The target was a ubiquitin-like domain-containing protein from the fungal group Sordariomyceta. Its binding site lay mainly along a beta strand and a neighbouring helix, and the binder was an antibody Fv.

Target sequence: MSGSDENGSPGSAPSKPEEAQQTEHLNIKVTDNNNEVFFKIKRTTQLKKLMDAFCERQGKAPSSVRFLFDGSRVQATDSPDTLDMQDGDTLEVHQEQIGGSA

Starting design: VH: EVQLVQSGAEVKKPGSSVKVSCKASGGNFNDYDISWVRQAPGQGLEWMGVIDPGYGLFNYAQKFQGRVTITADESTSTAYMELSSLRSEDTAVYYCARRPHGRQGFDYWGQGTLVTVSS VL: NFMLTQPHSVSESPGKTVTISCTRSSGSITSRPVQWYQQRPGSAPTTVIYEDSKRPSGVPDRFSGSIDSSSNSASLTISGLKTEDEADYYCQSYGGSNTYAVFGGGTKLTVL

Structure prediction before any mutation:
């Protein structure tokens, strides 16, 4: 027998029945209608990291855009877990309306 | 000092898959992205896709969407490119190349990996 | 998406100057910086110009890059041409959220 303890309780090998959501990471598509890029991040990662990376690559100030998930604005402290995102979900990037119309 | 060392040449049959590795040394693996670029015999350079391990960012050329998977392992500082459903026209030298964050263009290239697809 | 068009080949004598053009099909050549790579037969490419006109350490100053917005093109100029400059040269710029690398078709430089 291997040096591993054959006393591995049912919970240790494989540690549990695989639900499809056992992965800690998910793929997120980010699009502004003309371009798309993908991010693979942990469910617990703050989306600020993704939003900052997108803005840096585009040469845009973070304040010049907003990110939407299901029509709602994504906050810097949100994570895939706090938004209940699934693998393959999309964030939409829109130009921020600075200064408002009134 | 900075090196990108790729896995060795491969001979594959049509319909199979190939996975090429690119081990980076020198510098911090999270400070650049890695692109995969191929070159068929006598042809030009063709970009396939990119991974940025520091941001978790990736993208693929439309031509390869659905057949290519680019991954990275931060613990070994290694990027991988897997191309499935191989055909004879996939015979090429496959390069990895890195772009440091905050600038444009590739500053270092791997030595290339010849993948030959033949029956 | 855009294309970068280069002449298929150019040739010139040792000691002379050659210019290789790179014309962008749509959108402005100035929207993203242009890179130039040299590839000798049997070797991986190496960078000779990045961000329009910058040279990596170790690249001789006889290699220069320039942008002409009126013709929507970039140029690589090699002065004091040497036989070891005989190679393929590729221009490159980014599109697609600054992630998608677009290469020109390549130019074979022959030094006669």
């Amino acid at each position: 027998m291997s040096g591993s303890d054959e006393n591995g309780s049912p919970g240790s090998a494989p540690s549990k029945p695989e639900e499809a959501q056992q992965t800690e990471h998910l793929n997120i598509k980010v699009t502004d209608n003309n371009n798309e890029v993908f991010f693979k991040i942990k469910r617990t990662t703050q989306l600020k990291k993704l939003m900052d990376a997108f803005c840096e690559r585009q040469g845009k100030a973070p304040s010049s855009v907003r990110f939407l998930f299901d029509g709602s604005r994504v906050q810097a402290t949100d994570s895939p877990d706090t938004l209940d995102m699934q693998d393959g979900d999309t964030l939409e990037v829109h130009q921020e309306q600075i200064g408002g119309s009134a | 000092e900075v090196q990108l060392v790729q896995s060795g040449a491969e001979v594959k049959k049509p319909g199979s898959s190939v996975k090429v590795s690119c081990k980076a040394s020198g510098g911090n693996f999270n400070d650049y992205d890695i692109s995969w670029v191929r070159q068929a015999p006598g042809q030009g350079l063709e970009w396939m896709g990119v991974i940025d391990p520091g941001y978790g960012l990736f993208n693929y050329a439309q031509k390869f969407q659905g057949r290519v998977t680019i991954t990275a392992d931060e613990s070994t500082s290694t990027a991988y490119m897997e191309l499935s459903s191989l055909r004879s026209e996939d015979t090429a030298v496959y390069y990895c190349a890195r772009r440091p964050h905050g600038r444009q263009g590739f500053d270092y290239w791997g030595q290339g990996t010849l993948v030959t697809v033949s029956s | 998406n855009f294309m970068l068009t280069q002449p298929h080949s150019v040739s010139e004598s040792p000691g002379k100057t050659v210019t290789i053009s790179c014309t962008r099909s749509s959108g402005s050549i100035t929207s993203r910086p242009v890179q130039w790579y040299q590839q000798r037969p049997g070797s991986a490419p190496t960078t000779v110009i990045y961000e329009d006109s910058k040279r990596p350490s170790g690249v001789p100053d006889r290699f220069s890059g320039s942008i002409d917005s009126s013709s929507n093109s970039a140029s690589l100029t090699i002065s004091g041409l040497k036989t070891e400059d005989e190679a393929d040269y590729y221009c490159q710029s980014y599109g697609g959220s600054n992630t998608y690398a677009v290469f020109g078709g390549g130019t074979k430089l022959t030094v006669l």

All structures were modelled, and whether a substitution strengthened, weakened or maintained binding was assessed by computation, not measurement. Numbering runs sequentially along each chain rather than following an antibody scheme. Binder residues are labelled heavy or light, and unlabelled residues belong to the target.

At the start, CDR-H2 ran alongside the target strand, with heavy G56 and heavy F58 making backbone hydrogen bonds to K40 and F38. On the helix, R57 formed salt bridges with heavy D33 and heavy D52, while CDR-L3 reached R57 and Q58.

## Round 1: heavy L57I

Heavy L57I, in CDR-H2, left predicted binding about unchanged and was not kept. Leucine had rested against V37, F39 and R57, whereas isoleucine reached only V37 and F39. Heavy N59 also lost its hydrogen bond to the E36 backbone. Covering the strand's hydrophobic residues was apparently enough here.

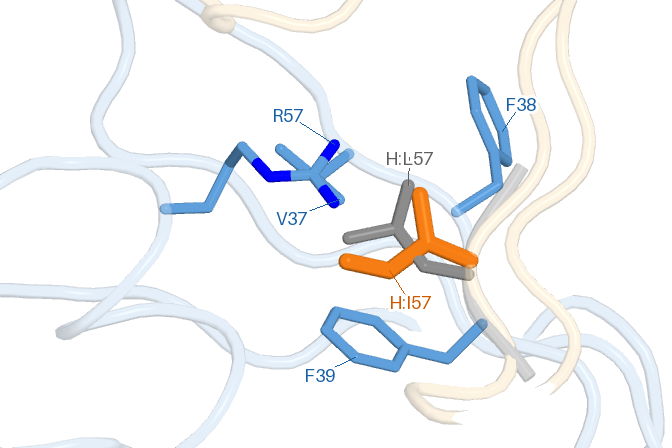
Heavy L57I beside target V37, F39 and R57, with the old side chain gray, the new one orange and target residues blue. The close-ups each come from a single predicted structure, whose polar contacts are dashed; the text counts only contacts that most of the models share.

## Round 2: heavy L57I and light S97N

Pairing heavy L57I with light S97N, in CDR-L3, gave a predicted loss. This time isoleucine touched F39 and R57 but not V37. The asparagine kept serine's backbone hydrogen bond to Q58 and added packing there. Uncovering V37 may have mattered, but neither substitution could be blamed alone.

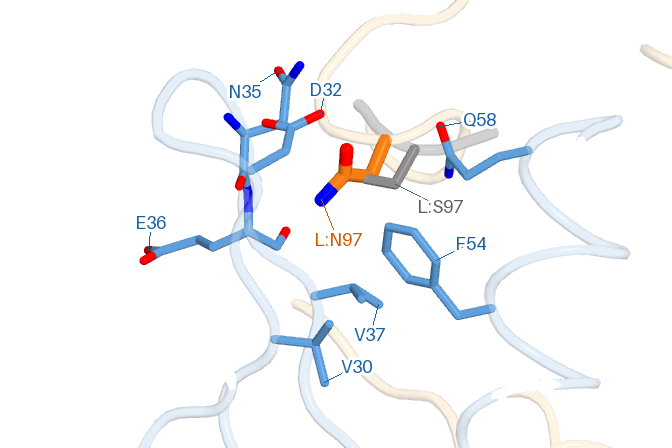
Light S97N among target N35, F54 and Q58.

## Round 3: heavy F58Y

Heavy F58Y, in CDR-H2, was predicted to be advantageous and gave the best design so far. Phenylalanine had lain against N27 and F38. Tyrosine preserved the packing and backbone bond at F38, added contact with F39 and hydrogen-bonded to N27. Its hydroxyl probably suited that polar amide better than a bare ring did.

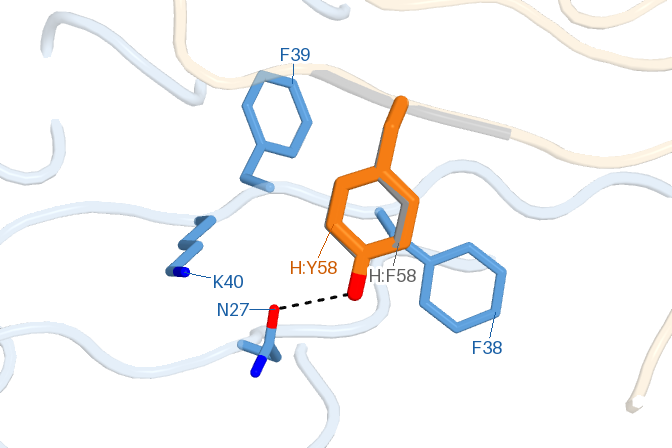
Heavy F58Y with target N27, F38 and F39.

## Round 4: heavy Y58I and heavy R99P

Heavy Y58I with heavy R99P, in CDR-H3, produced a large predicted loss. No reliable complex emerged, so new contacts could not be read. Isoleucine lacked the ring and hydroxyl used at F38 and N27. Proline removed a positive charge near R57, but may have distorted its loop.

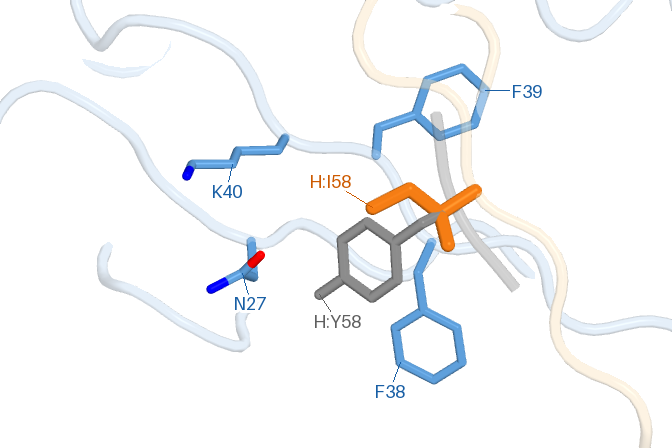
Heavy Y58I shown with target N27, F38 and F39.

## Round 5: heavy R99Q and heavy G102R

With heavy R99Q and heavy G102R, both in CDR-H3, the design was expected to be a weaker binder. Glutamine removed the like charge near R57 but found no lasting partner, and the new arginine only grazed E56, as glycine had. Heavy H101 engaged R57 and light G96 bonded to N35, while heavy Y55 lost its hydrogen bond to E56. These mixed changes did not clearly explain the result.

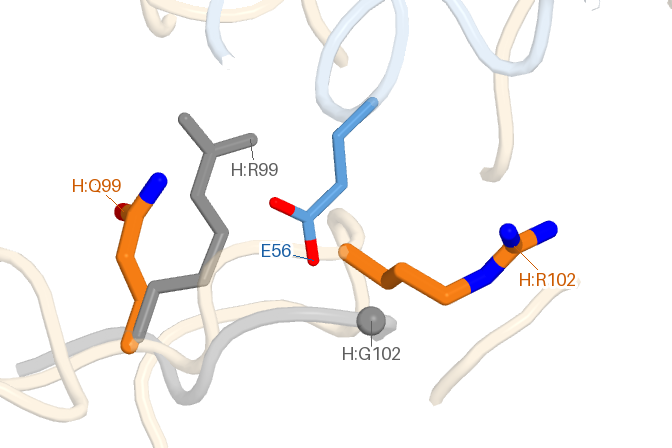
Heavy R99Q and heavy G102R with target E56, the old binder laid onto the new pose.

## Round 6: heavy D33W and light S97Y

Heavy D33W, in CDR-H1, together with light S97Y reduced predicted binding. Tryptophan replaced the salt bridge to R57 with packing. Tyrosine spread over a patch including N35, V37 and F54 and hydrogen-bonded to D32. The binder shifted, and heavy G54 lost its backbone bond to K49. The added surface seemingly could not repay the lost polar interactions.

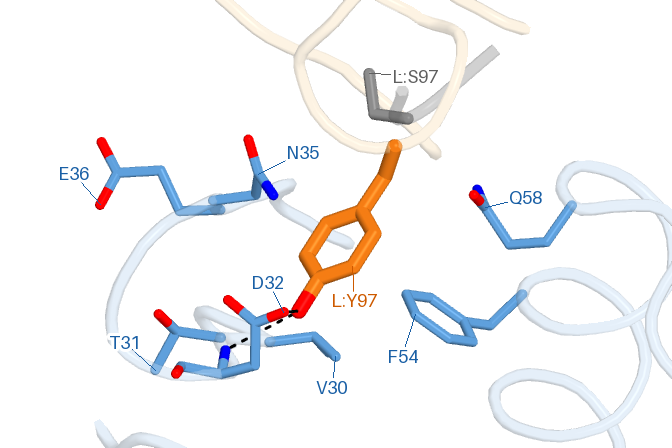
Light S97Y among target D32, N35, F54 and Q58.

## Round 7: heavy Y58M

Heavy Y58M was predicted to be severely damaging. The binder could not be placed with confidence, leaving no contacts to compare. Flexible methionine presumably could not reproduce tyrosine's flat surface against F38 and F39 or its hydrogen bond to N27.

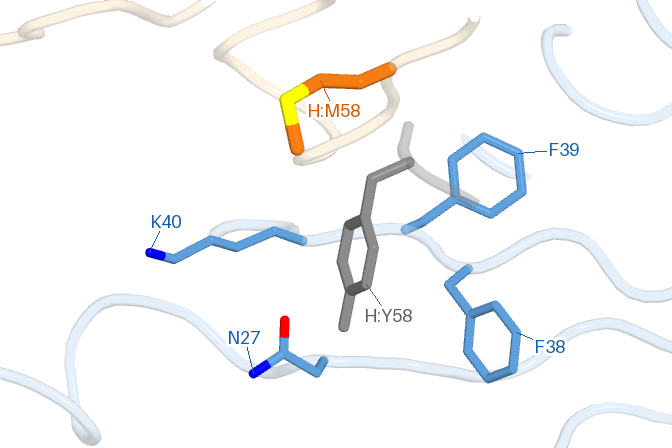
Heavy Y58M shown with target N27, F38 and F39.

## Round 8: heavy D33S and heavy N59D

The variant carrying heavy D33S and, in CDR-H2, heavy N59D was predicted to bind more weakly. Serine gave up the salt bridge and scarcely reached R57. Heavy N59 had bonded to the E36 backbone and leaned on V37, but in the shifted pose aspartate merely brushed F38. The missing salt bridge, or a new acid near E36, could have been responsible.

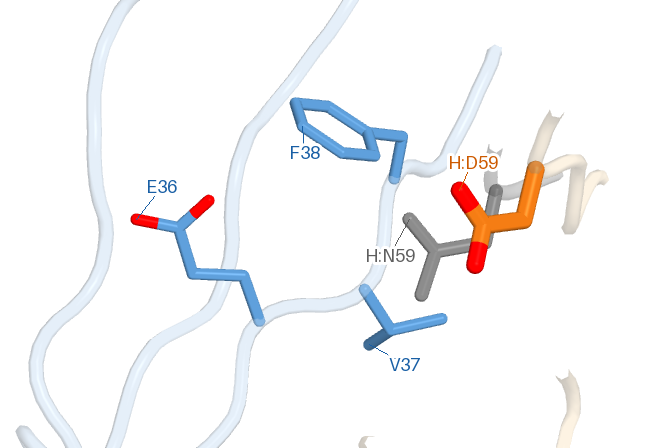
Heavy N59D beside target E36, V37 and F38.

## Round 9: light S97N

Light S97N alone was predicted to be tolerated, without displacing the best design so far. Asparagine traded the backbone bond to Q58 for packing against F54 and Q58, and light N98 gained a backbone bond to R57. Both substitutions from round 2 thus looked neutral separately, although this one was tested with heavy Y58 present.

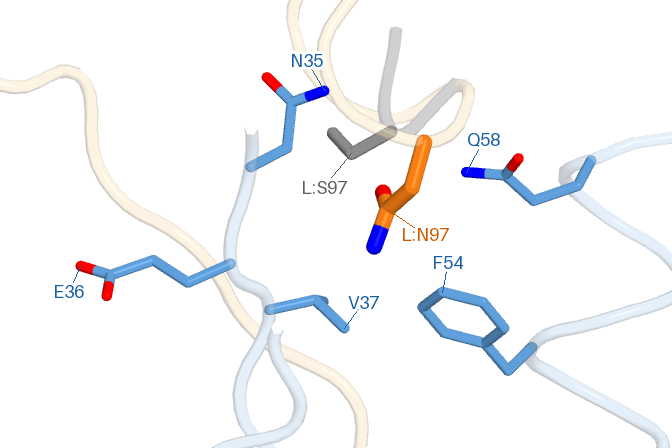
Light S97N near target F54 and Q58.

## Round 10: heavy D33H

Predicted binding was sharply reduced by heavy D33H. No dependable pose was obtained. Histidine is bulkier than aspartate and carries no negative charge, so losing the salt bridge to R57 was a plausible cause.

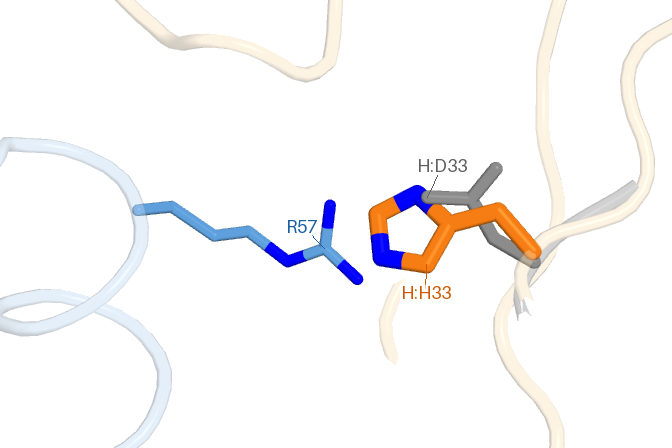
Heavy D33H with target R57, the variant laid onto the earlier design's pose.

## Round 11: heavy Y55I and heavy L57M

Heavy Y55I and heavy L57M, both in CDR-H2, brought a predicted gain and joined heavy Y58 in the best design so far. Heavy Y55 had touched K49 and A53 and hydrogen-bonded to E56, whereas isoleucine kept only A53. Methionine retained V37 and F39 but left R57. The pose shifted, perhaps seating these nonpolar side chains better, though the contacts alone did not explain the gain. Neither substitution was tested separately.

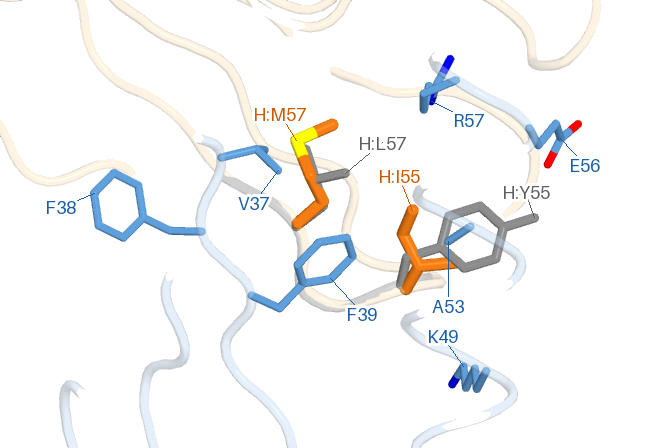
Heavy Y55I and heavy L57M with target V37, F39, K49, A53, E56 and R57.

## Round 12: heavy D33F

With heavy D33F, the design was expected to be a much weaker binder. Phenylalanine lay against R57 where aspartate had formed a salt bridge. Heavy H101 also met R57, and heavy R99 no longer sat close to it. Neither change appeared to compensate for removing the acid.

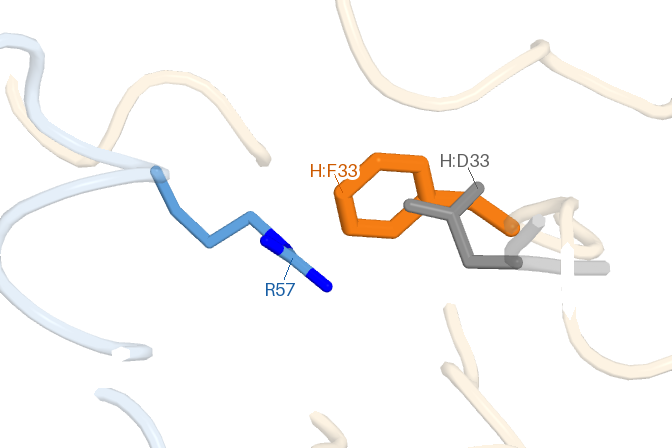
Heavy D33F beside target R57.

## Round 13: heavy Y58F

The reversion heavy Y58F was predicted to be damaging. In a shifted pose, phenylalanine kept its interactions with F38 and touched P10, but lost the N27 hydrogen bond and the F39 contact. This agreed with round 3 and again pointed to the hydroxyl.

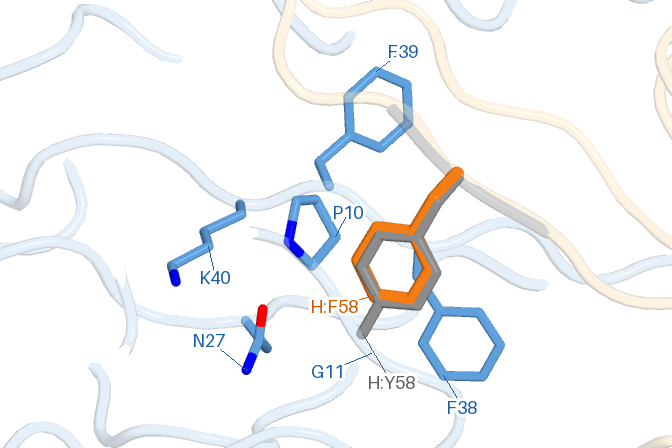
Heavy Y58F with target P10, N27, F38 and F39, the old binder laid onto the new pose.

## Round 14: heavy G54E

Heavy G54E, in CDR-H2, improved predicted binding and was carried forward in the best design so far. Glycine had offered a backbone hydrogen bond to K49, whereas glutamate formed a salt bridge with R57. As the binder moved, heavy H101 settled against R57 and heavy R99 was no longer near it. A better charge balance around that target arginine was a likely explanation.

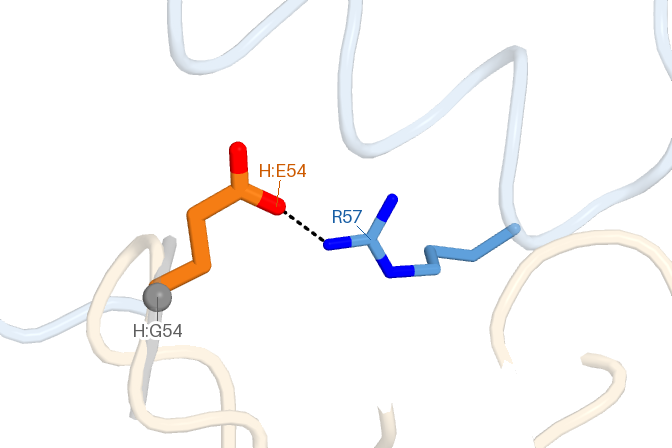
Heavy G54E with target R57, the old binder laid onto the new pose.

## Round 15: heavy N59Y

Heavy N59Y led to a predicted loss. Tyrosine contacted E36 and V37 but lacked asparagine's hydrogen bond to the E36 backbone. The pose changed, separating heavy D52 and heavy E54 from R57, although heavy D33 paired with R57 and heavy R99 with E56. The larger ring may have pushed CDR-H2 out of position.

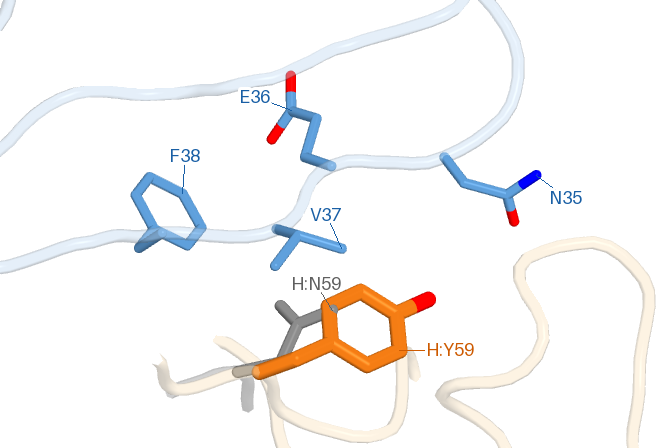
Heavy N59Y beside target E36, V37 and F38.

## Round 16: heavy G56L and light S97R

With heavy G56L, in CDR-H2, and light S97R, the design was predicted to bind far more weakly. Leucine kept the backbone bond to K40 and added packing, while arginine lost the bond to Q58 and hardly reached N35. In the altered pose, heavy E54 and heavy H101 left R57, while heavy D33 and heavy R99 approached it. Backbone strain from replacing glycine, or a poorly accommodated arginine, might have contributed.

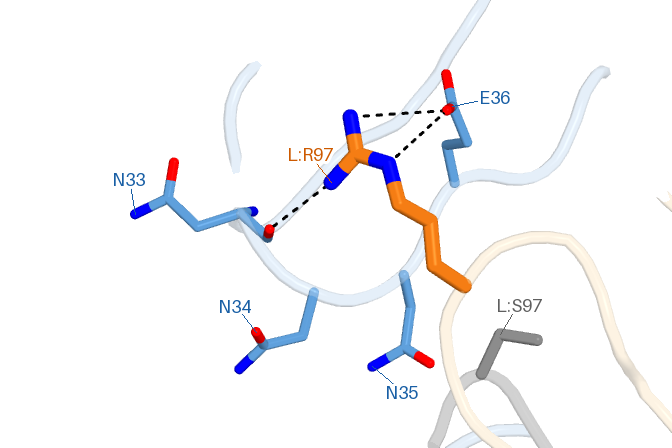
Light S97R with target N33, N34, N35 and E36, the old binder laid onto the new pose.

## Round 17: light Y100Q

Predicted binding was essentially unchanged by light Y100Q, in CDR-L3, and it was not adopted. Neither side chain made persistent contact with the target. The binder nevertheless shifted, and heavy D33 replaced heavy E54 as a partner for R57, suggesting that these acids could share the role.

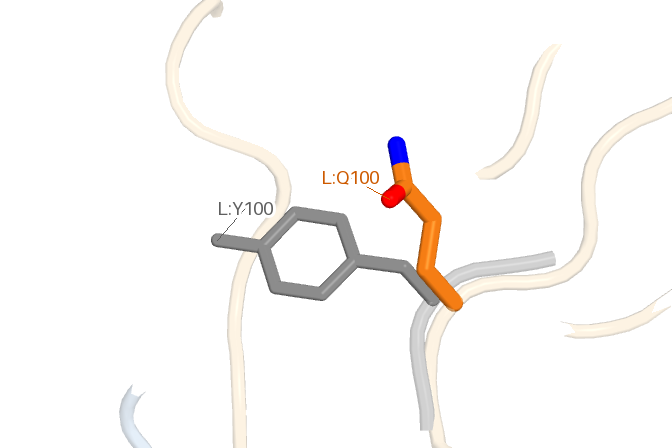
Light Y100Q, with no target residue close enough to be drawn.

## The final design and what the predictions favored

The best design overall came from round 14 and carried heavy G54E, heavy Y55I, heavy L57M and heavy F58Y, all in CDR-H2. It was expected to be a much stronger binder than the starting design, and its interface was modelled with confidence.

Final design: VH: EVQLVQSGAEVKKPGSSVKVSCKASGGNFNDYDISWVRQAPGQGLEWMGVIDPEIGMYNYAQKFQGRVTITADESTSTAYMELSSLRSEDTAVYYCARRPHGRQGFDYWGQGTLVTVSS VL: NFMLTQPHSVSESPGKTVTISCTRSSGSITSRPVQWYQQRPGSAPTTVIYEDSKRPSGVPDRFSGSIDSSSNSASLTISGLKTEDEADYYCQSYGGSNTYAVFGGGTKLTVL

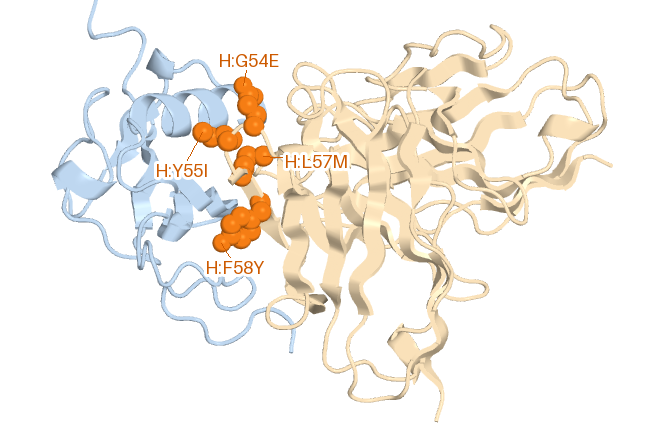
The final complex, with the target pale blue, the binder pale orange and side chains that differ from the start as orange spheres.

Along the target strand, the predictions favored backbone pairing through heavy G56 and heavy Y58, supported by well-matched side chains. Tyrosine was preferred at heavy 58, offering a ring to F38 and F39 and a hydroxyl to N27. Asparagine at heavy 59 suited the E36 backbone. Nonpolar heavy I55 and heavy M57 were favored as a pair, and in the final model they covered V37, F39 and the helix face around L50 and A53.

On the helix, the predictions favored acids around R57. Heavy D52 and heavy E54 supplied the final salt bridges, with heavy H101 alongside and light R32, light S97 and light N98 holding Q58. Heavy D33 also seemed worth keeping: although it formed no salt bridge in the final model, every earlier variant replacing it showed a predicted loss.

The predictions argued against rings at heavy 33, non-aromatic residues at heavy 58 and tyrosine at heavy 59. Bulky residues at heavy 56 and light 97 deserved caution, though they were tested only in pairs. Overall, matching charge and hydrogen bonds appeared to count for more than enlarging the contact surface.